# Editing a minibinder against a phage head-tail connector protein

The target is a phage head-tail connector protein from Bacillota.

Target sequence: MLSLDTVKEFLRIDHNEEDGYLSVLLLLAKELCENYLRISPLDDEKECIRQAQLLVISHFYERRDGTPVPSAVYRLLDAYRNEVF

Starting binder: SLEEAMKQLEQLVRMVIVQMANVYIMDPDMTEEEAIQATFNALDKIGKTLKGKELKEYLKELKKGVREEAKEEVKKLKKEAEEEEEEANN

The two are predicted to dock like this:
Amino acid sequence: MLSLDTVKEFLRIDHNEEDGYLSVLLLLAKELCENYLRISPLDDEKECIRQAQLLVISHFYERRDGTPVPSAVYRLLDAYRNEVF
Amino acid sequence: SLEEAMKQLEQLVRMVIVQMANVYIMDPDMTEEEAIQATFNALDKIGKTLKGKELKEYLKELKKGVREEAKEEVKKLKKEAEEEEEEANN
């Protein structure tokens, strides 16, 4: 659902040299969201879920030192959780 | 190079550990063991994307320390939360 092309558009990347790394970051963002929400698979059609994943990927792409993701990620995931149930 | 790929893999493992510890702290229903298992699940998926025996073996070596590193990260985050609460009360 969330494609590598969408990720690259979000990050304004116009080359393919980091596609492997970005694919791993997408995997990590999916895992983080699924574990926090306890949902598998994610509801990728929900914008808050899509934005949360993009924020995680952006964070790891810019900060490769293991700093925690921004709190906005969890606020988006909490908004989804409250909306659904 | 292989050396650069191994260094990147080290960084990814640390990122997974830190992120799952943060999920644990943020989720009142998640147990420490669930956070540790989630860390291994993510690393297993990363392992399936790796090309070449050397990177797969290196990930296997890195995974030997993951449980203890995850526990240390959780302890660190809980201590930081306690110190912030203390400072706010002063």
């Amino acid at each position: 659902m969330l494609s590598l092309d969408t990720v690259k558009e979000f990050l304004r990347i116009d080359h393919n040299e980091e596609d492997g790394y970005l694919s791993v970051l997408l995997l990590l963002a999916k895992e983080l969201c699924e574990n926090y929400l306890r949902i598998s698979p994610l509801d990728d059609e929900k914008e808050c879920i899509r934005q949360a994943q993009l924020l995680v990927i952006s964070h790891f792409y810019e900060r490769r030192d293991g700093t925690p993701v921004p709190s906005a990620v969890y606020r988006l995931l909490d908004a989804y959780r409250n909306e659904v149930f | 190079s292989l050396e650069e790929a191994m260094k990147q893999l080290e960084q990814l493992v640390r990122m997974v550990i830190v992120q799952m510890a943060n999920v644990y702290i943020m989720d009142p229903d998640m147990t420490e063991e669930e956070a540790i298992q989630a860390t291994f699940n993510a690393l297993d998926k990363i392992g399936k994307t790796l090309k070449g025996k050397e990177l797969k073996e290196y990930l296997k070596e890195l995974k030997k320390g993951v449980r203890e590193e995850a526990k240390e990260e959780v302890k660190k985050l809980k201590k930081e939360a306690e110190e912030e609460e203390e400072e706010a009360n002063n």

All structures and effects described here are computational predictions, assessed at the binding interface rather than measured.

## Step 1: Q8M, N22F and A42G

In binder helix 1, Q8 rests against target Y21 and N22 against target P68, while A42 in helix 2 meets target E31. The predicted effect is strongly negative, and the starting design remains the running best. The variant cannot be placed reliably on the target, so contacts cannot show which edit is responsible.

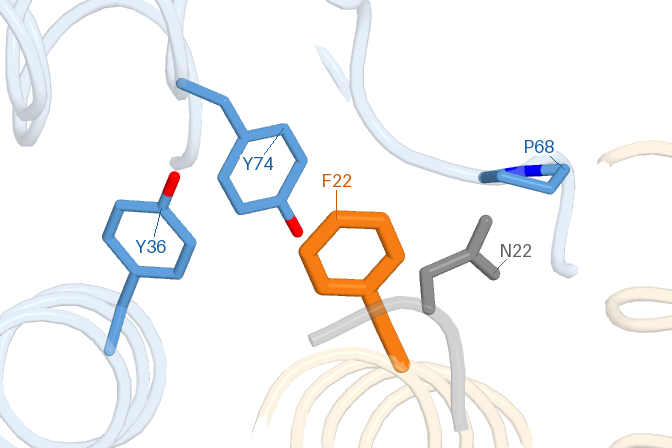
N22F beside target Y36, P68 and Y74, with the old side chain gray, the new one orange and target residues blue. These views use one predicted model apiece and draw its polar contacts as dashes; the text counts only contacts that most of the models share.

## Step 2: Q19N

Binder Q19, in helix 1, lies against target L32 and F60. Shortening it by one methylene is predicted to boost binding, and the edit is kept. N19 retains both neighbors and adds a hydrogen bond to the backbone of target V69. The shorter side chain probably places its amide better for this loop.

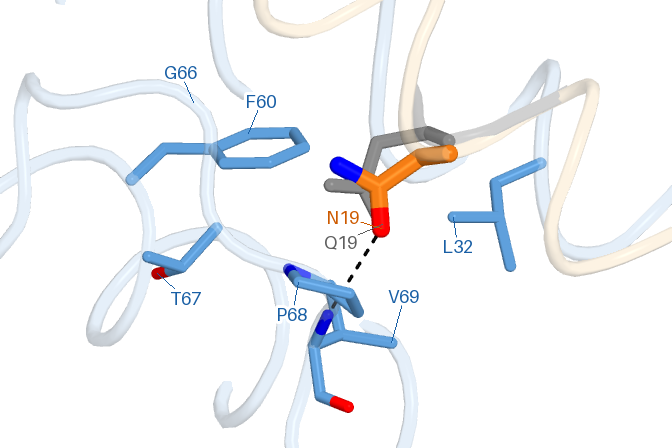
Q19N among target L32, F60 and the G66 to V69 loop.

## Step 3: Q11V, N19A and A38R

Binder Q11 (helix 1) grazes target R64, N19 bonds to target V69, and A38 (helix 2) brushes target N35. The combination is predicted to be deleterious and is dropped. V11 leans on target R64, and A19 makes hydrophobic contacts but loses the hydrogen bond. Binder R38 bonds to target N35, yet sits near the target's own R38. Either charge repulsion or the missing amide could explain the decline.

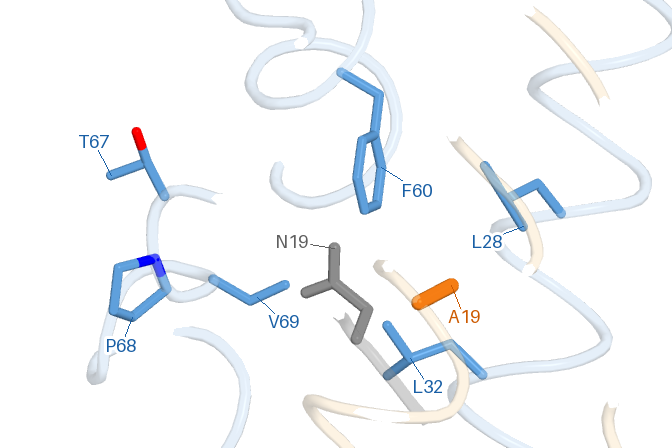
N19A with target L28, L32, F60 and V69.

## Step 4: N22E and M30L

Binder N22 now touches target P68 and hydrogen-bonds to target Y74, while loop residue M30 skims target N35 and R38. These edits are predicted to diminish binding sharply, and neither is kept. No dependable model of the complex emerges. A charge may be poorly tolerated at position 22, but that edit is not isolated.

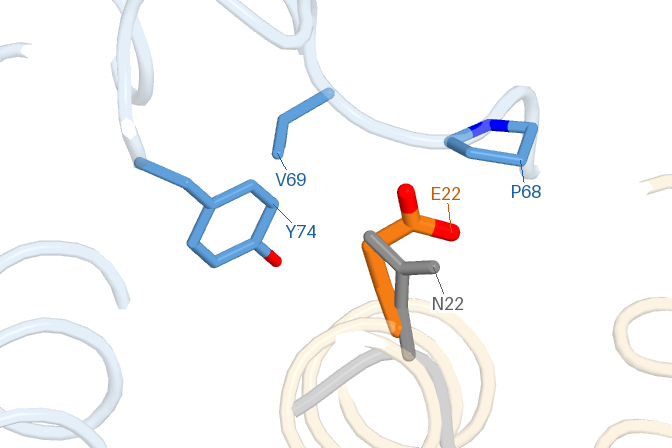
N22E near target P68, V69 and Y74.

## Step 5: L62M and A70V

Both residues sit in binder helix 3, without lasting target contact. The predicted effect is positive, and the pair joins the running best. The new side chains also stay off the target, so the contacts do not explain the gain.

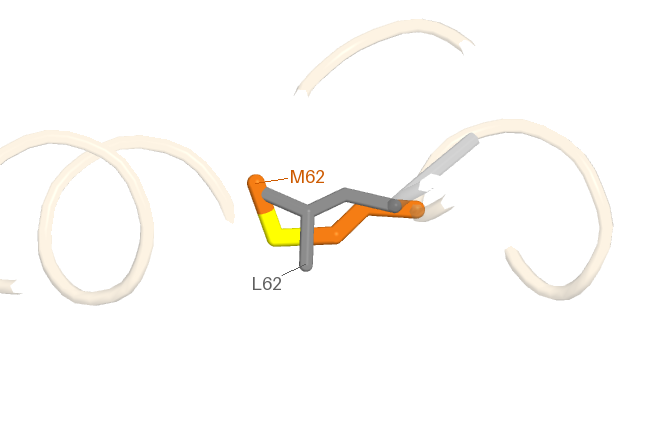
L62M, with no target residue close enough to draw.

## Step 6: R14Y and E34F

Binder R14 (helix 1) lightly touches target G66, and E34 (helix 2) forms a salt bridge with target R38. The pair is predicted to be strongly deleterious and is discarded. Y14 settles against target D65 and G66, but F34 finds no stable partner, and binder V18 leaves target P68. Losing the salt bridge is a plausible cause, although either edit may contribute.

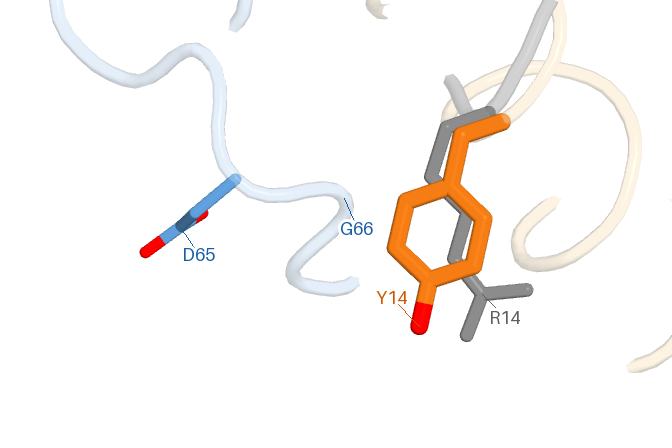
R14Y beside target D65 and G66.

## Step 7: M6K and Y24H

Neither M6 nor Y24, both in binder helix 1, consistently touches the target. The edits are predicted to boost binding and are carried forward. The new residues make no steady contact either, but binder M15 now reaches target R64, V18 target T67, and D27 target Y36. The benefit may be indirect, through a small shift in how the helix sits.

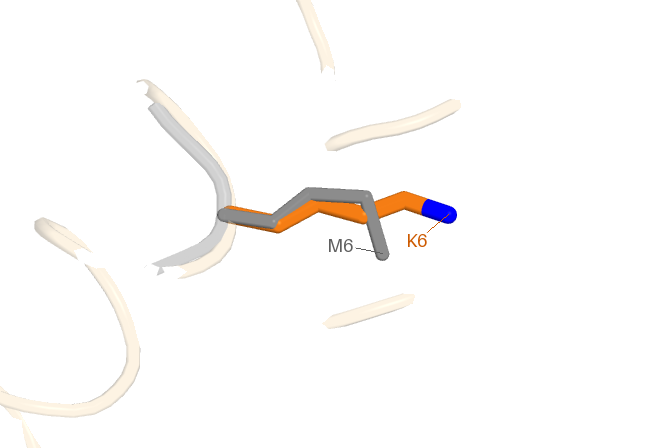
M6K, with no target residue within drawing range.

## Step 8: Q11W, N19I and M26E

Along binder helix 1, Q11 grazes target R64, N19 bonds to the backbone of target T67 and V69, and M26 lies against target Y36 and Y74. The predicted effect is strongly negative, so the running best stands. W11 spreads over target Y21, R64 and D65, while I19 contacts target L28, L32 and F60 without the backbone bonds. E26 puts a charge against the tyrosines. That charge and a looser hold on the target loop are both plausible costs.

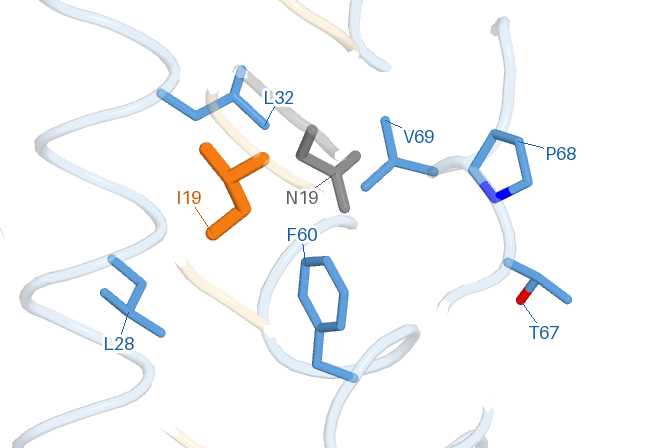
N19I with target L28, L32, F60, T67 and V69.

## Step 9: M15I

Binder M15, in helix 1, contacts target F60 and R64. Isoleucine is predicted to be neutral and is not adopted. It keeps F60 and gives up R64. Elsewhere, contacts with target T67 disappear while binder N22 gains target P68, so the changes may roughly cancel.

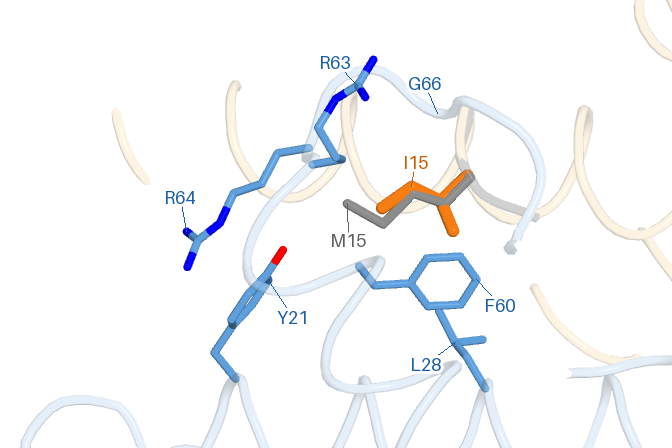
M15I among target Y21, L28, F60 and R64.

## Step 10: E86A

Binder E86 lies near the end of helix 3, with no regular target partner. Predicted binding is essentially unchanged, and the edit is left out. A86 likewise stays clear of the interface.

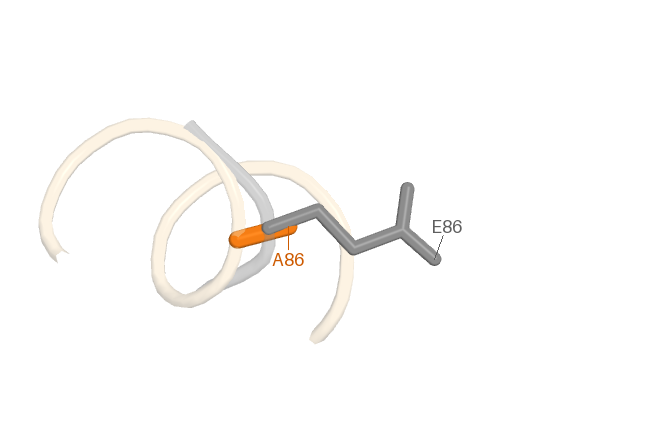
E86A, with no target residue near enough to show.

## Step 11: M20H and A88E

Binder M20 (helix 1) lies along target E31 and N35, whereas A88 (helix 3) is off the interface. The pair is predicted to diminish binding and is dropped. H20 hydrogen-bonds to target N35 but loses methionine's packing, and E88 gains no partner. The new bond may not repay the lost surface contact.

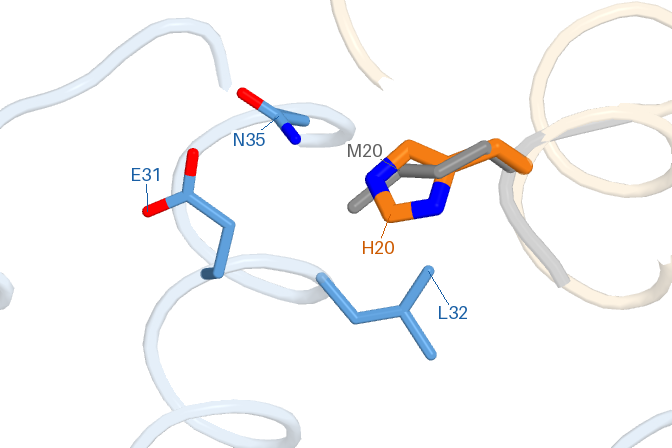
M20H facing target E31, L32 and N35.

## Step 12: V18A

Binder V18, in helix 1, nestles against target G66, T67 and P68. The predicted effect of trimming it is negative, and valine stays. A18 reaches only G66, and binder N19 loses its bond to target T67. Alanine seems too small to support the loop.

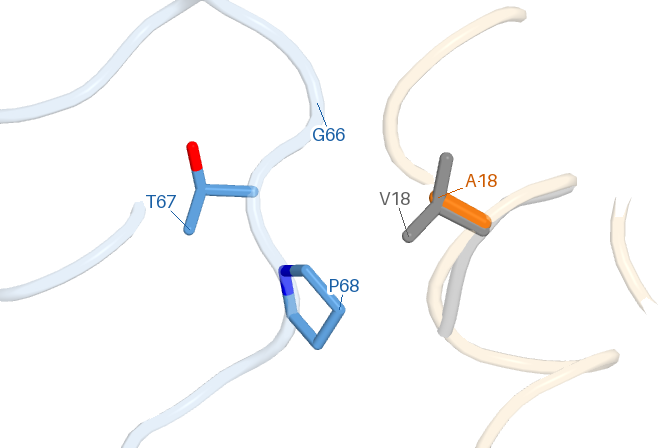
V18A against target G66, T67 and P68.

## Step 13: M26F and I46T

Binder M26 touches target Y36 and Y74, and I46 in helix 2 touches target L28. Together the edits are predicted to be deleterious and are set aside. F26 keeps only Y74, and T46 merely skims target V24, L27 and L28. Both sites lose nonpolar contact, so either could be responsible.

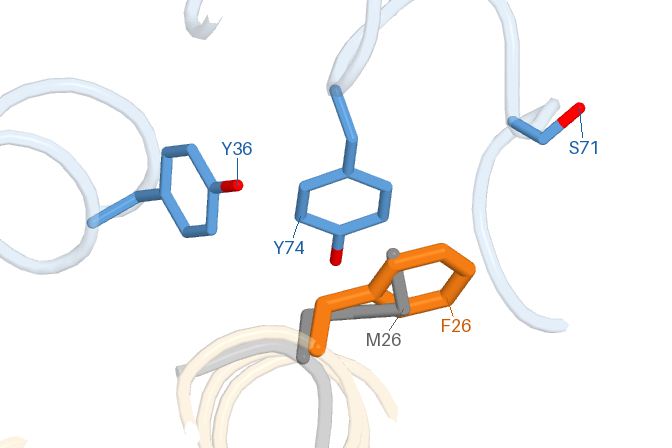
M26F near target Y36, S71 and Y74.

## Step 14: Q11M, L12Y and M15A

In binder helix 1, Q11 brushes target R64, L12 covers target Y21 and V24, and M15 meets target F60 and R64. The predicted effect is negative, and none is kept. M11 reaches target Y21, F60 and R64, Y12 shifts to target V24, L27 and L28, and A15 touches target L28 and F60. Binder V16, N19 and M20 lose contacts, suggesting that the redistributed bulk disturbs the fit farther along the helix.

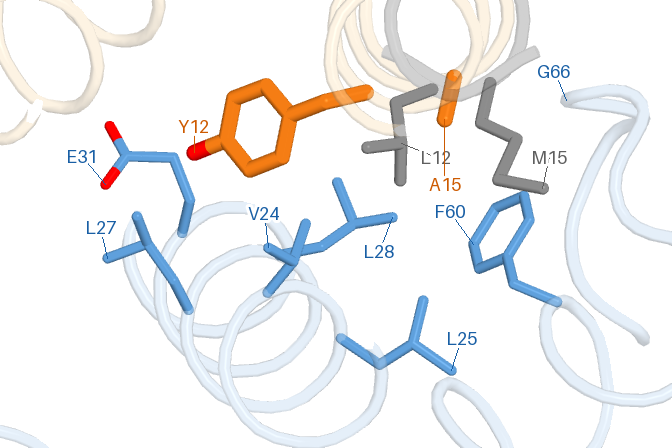
L12Y and M15A with target V24, L27, L28 and F60.

## Step 15: V18F

This edit enlarges the binder valine that sits against target G66, T67 and P68. It is predicted to diminish binding greatly and is rejected. Like alanine, F18 retains only G66, and binder N19 again loses its bond to target T67. The loop appears to suit an intermediate size, with excess bulk the costlier departure.

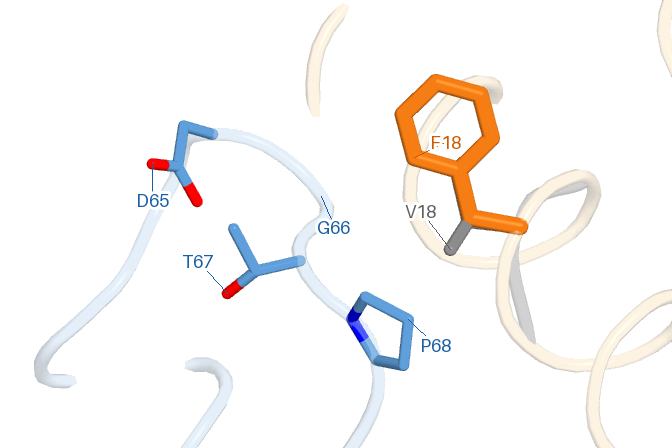
V18F beside target D65, G66, T67 and P68.

## Step 16: L12P

Binder L12 rests on target Y21 and V24. Proline is predicted to be strongly deleterious, so leucine remains. P12 keeps V24, but both it and binder Q8 lose target Y21. Proline lacks the backbone NH needed for helical hydrogen bonding and probably distorts helix 1.

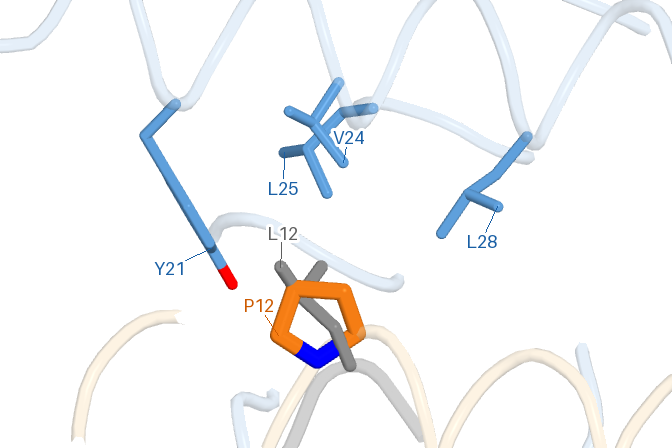
L12P with target Y21, V24, L25 and L28.

## Step 17: M15I, V16A and E85A

Binder M15 contacts target F60 and R64, its neighbor V16 contacts target L28, and E85 (helix 3) has no steady partner. The set is predicted to be beneficial and becomes the running best. I15 spans target L28 and F60 as A16 draws back from L28. Binder L12 gains target L25, and N22 gains target P68 and Y74, although N19 loses its backbone bonds. Since M15I alone is neutral, the smaller A16 may make room for isoleucine, but a role for E85A cannot be excluded.

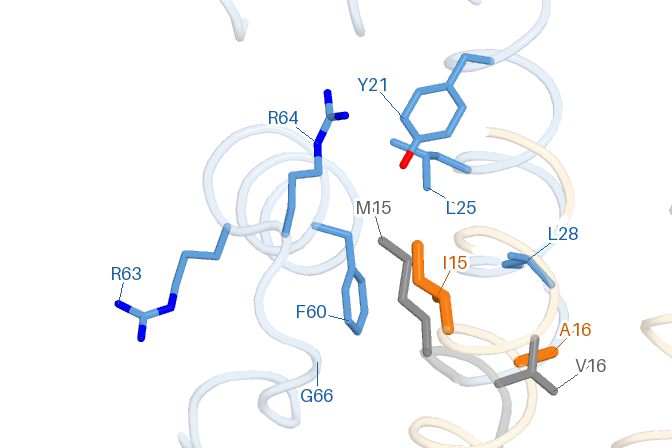
M15I and V16A among target Y21, L25, L28 and F60.

## Step 18: M26S

Binder M26 now leans on target Y74. The predicted effect of serine is negative, and methionine is retained. S26 still touches Y74, but a small polar group probably covers the ring less well.

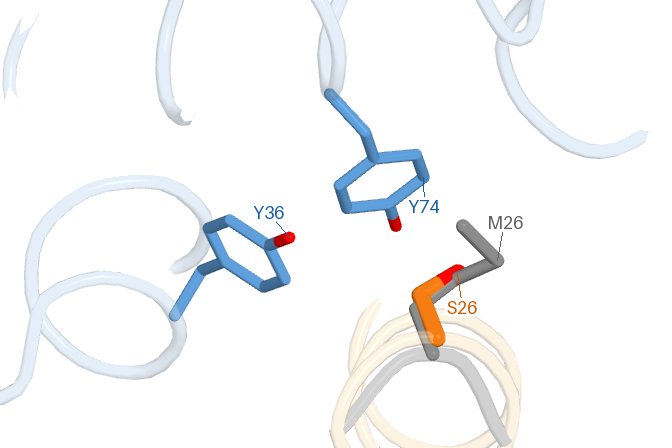
M26S beside target Y36 and Y74.

## Step 19: L77R

Binder L77, in helix 3, now touches target P68. Arginine is predicted to diminish binding and is not kept. R77 maintains that contact, while binder N22 loses packing against target Y74 and M20 shifts from target E31 to L32. A charged side chain may suit the nonpolar proline ring less well.

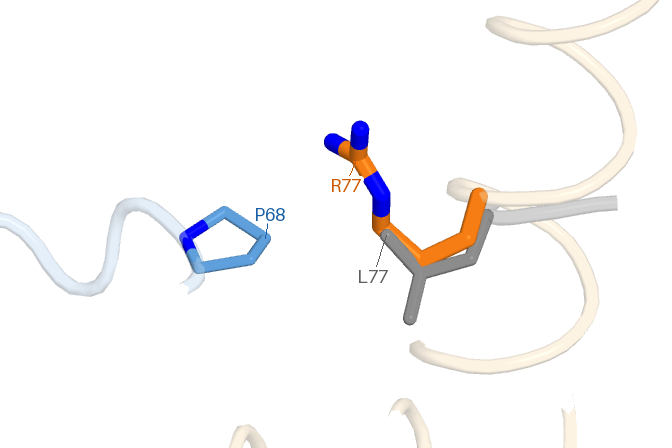
L77R next to target P68.

## The final design

The overall best is the design from step 17, carrying M6K, M15I, V16A, Q19N, Y24H, L62M, A70V and E85A. It is predicted to bind far better than the start, with a confidently modelled interface.

Final sequence: SLEEAKKQLEQLVRIAIVNMANVHIMDPDMTEEEAIQATFNALDKIGKTLKGKELKEYLKEMKKGVREEVKEEVKKLKKEAEEEAEEANN

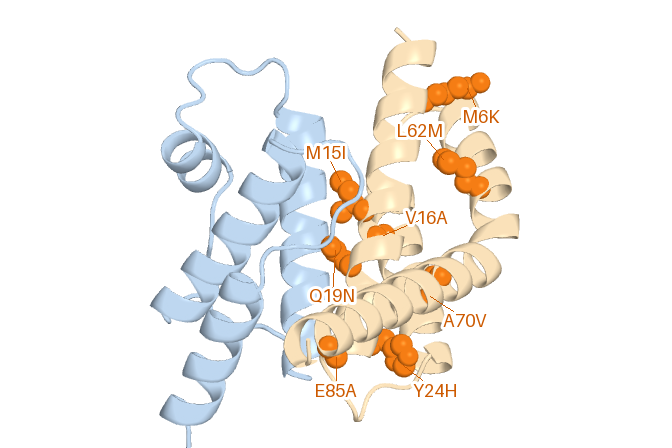
The final complex, with the target pale blue, the binder pale orange and side chains that differ from the start as orange spheres.

## What this target wants from a binder

The predictions favor an unbroken helix laying aliphatic side chains along the target's hydrophobic face. Binder L12 covers target Y21, V24 and L25, I15 meets target L28 and F60, and V23 meets target L32 and Y36. From helix 2, I46 adds contact with target V24 and L28. Methionine is favored at binder position 20, along target E31 and N35, and at 26, against target Y74.

Around target P68, they favor valine at binder position 18, leucine at 77 and asparagine at 19 and 22. N22 hydrogen-bonds to target Y74. N19 outperforms glutamine, though its backbone bonds are absent from the final model. Complementary charges complete the site: binder D27 and E34 pair with target R38, and binder K45 with target E31.

Single edits argue against proline at binder position 12, alanine or phenylalanine at 18, serine at 26 and arginine at 77. Combined edits suggest, less firmly, avoiding replacement of either asparagine, loss of the acid at 34, or a positive charge near target R38.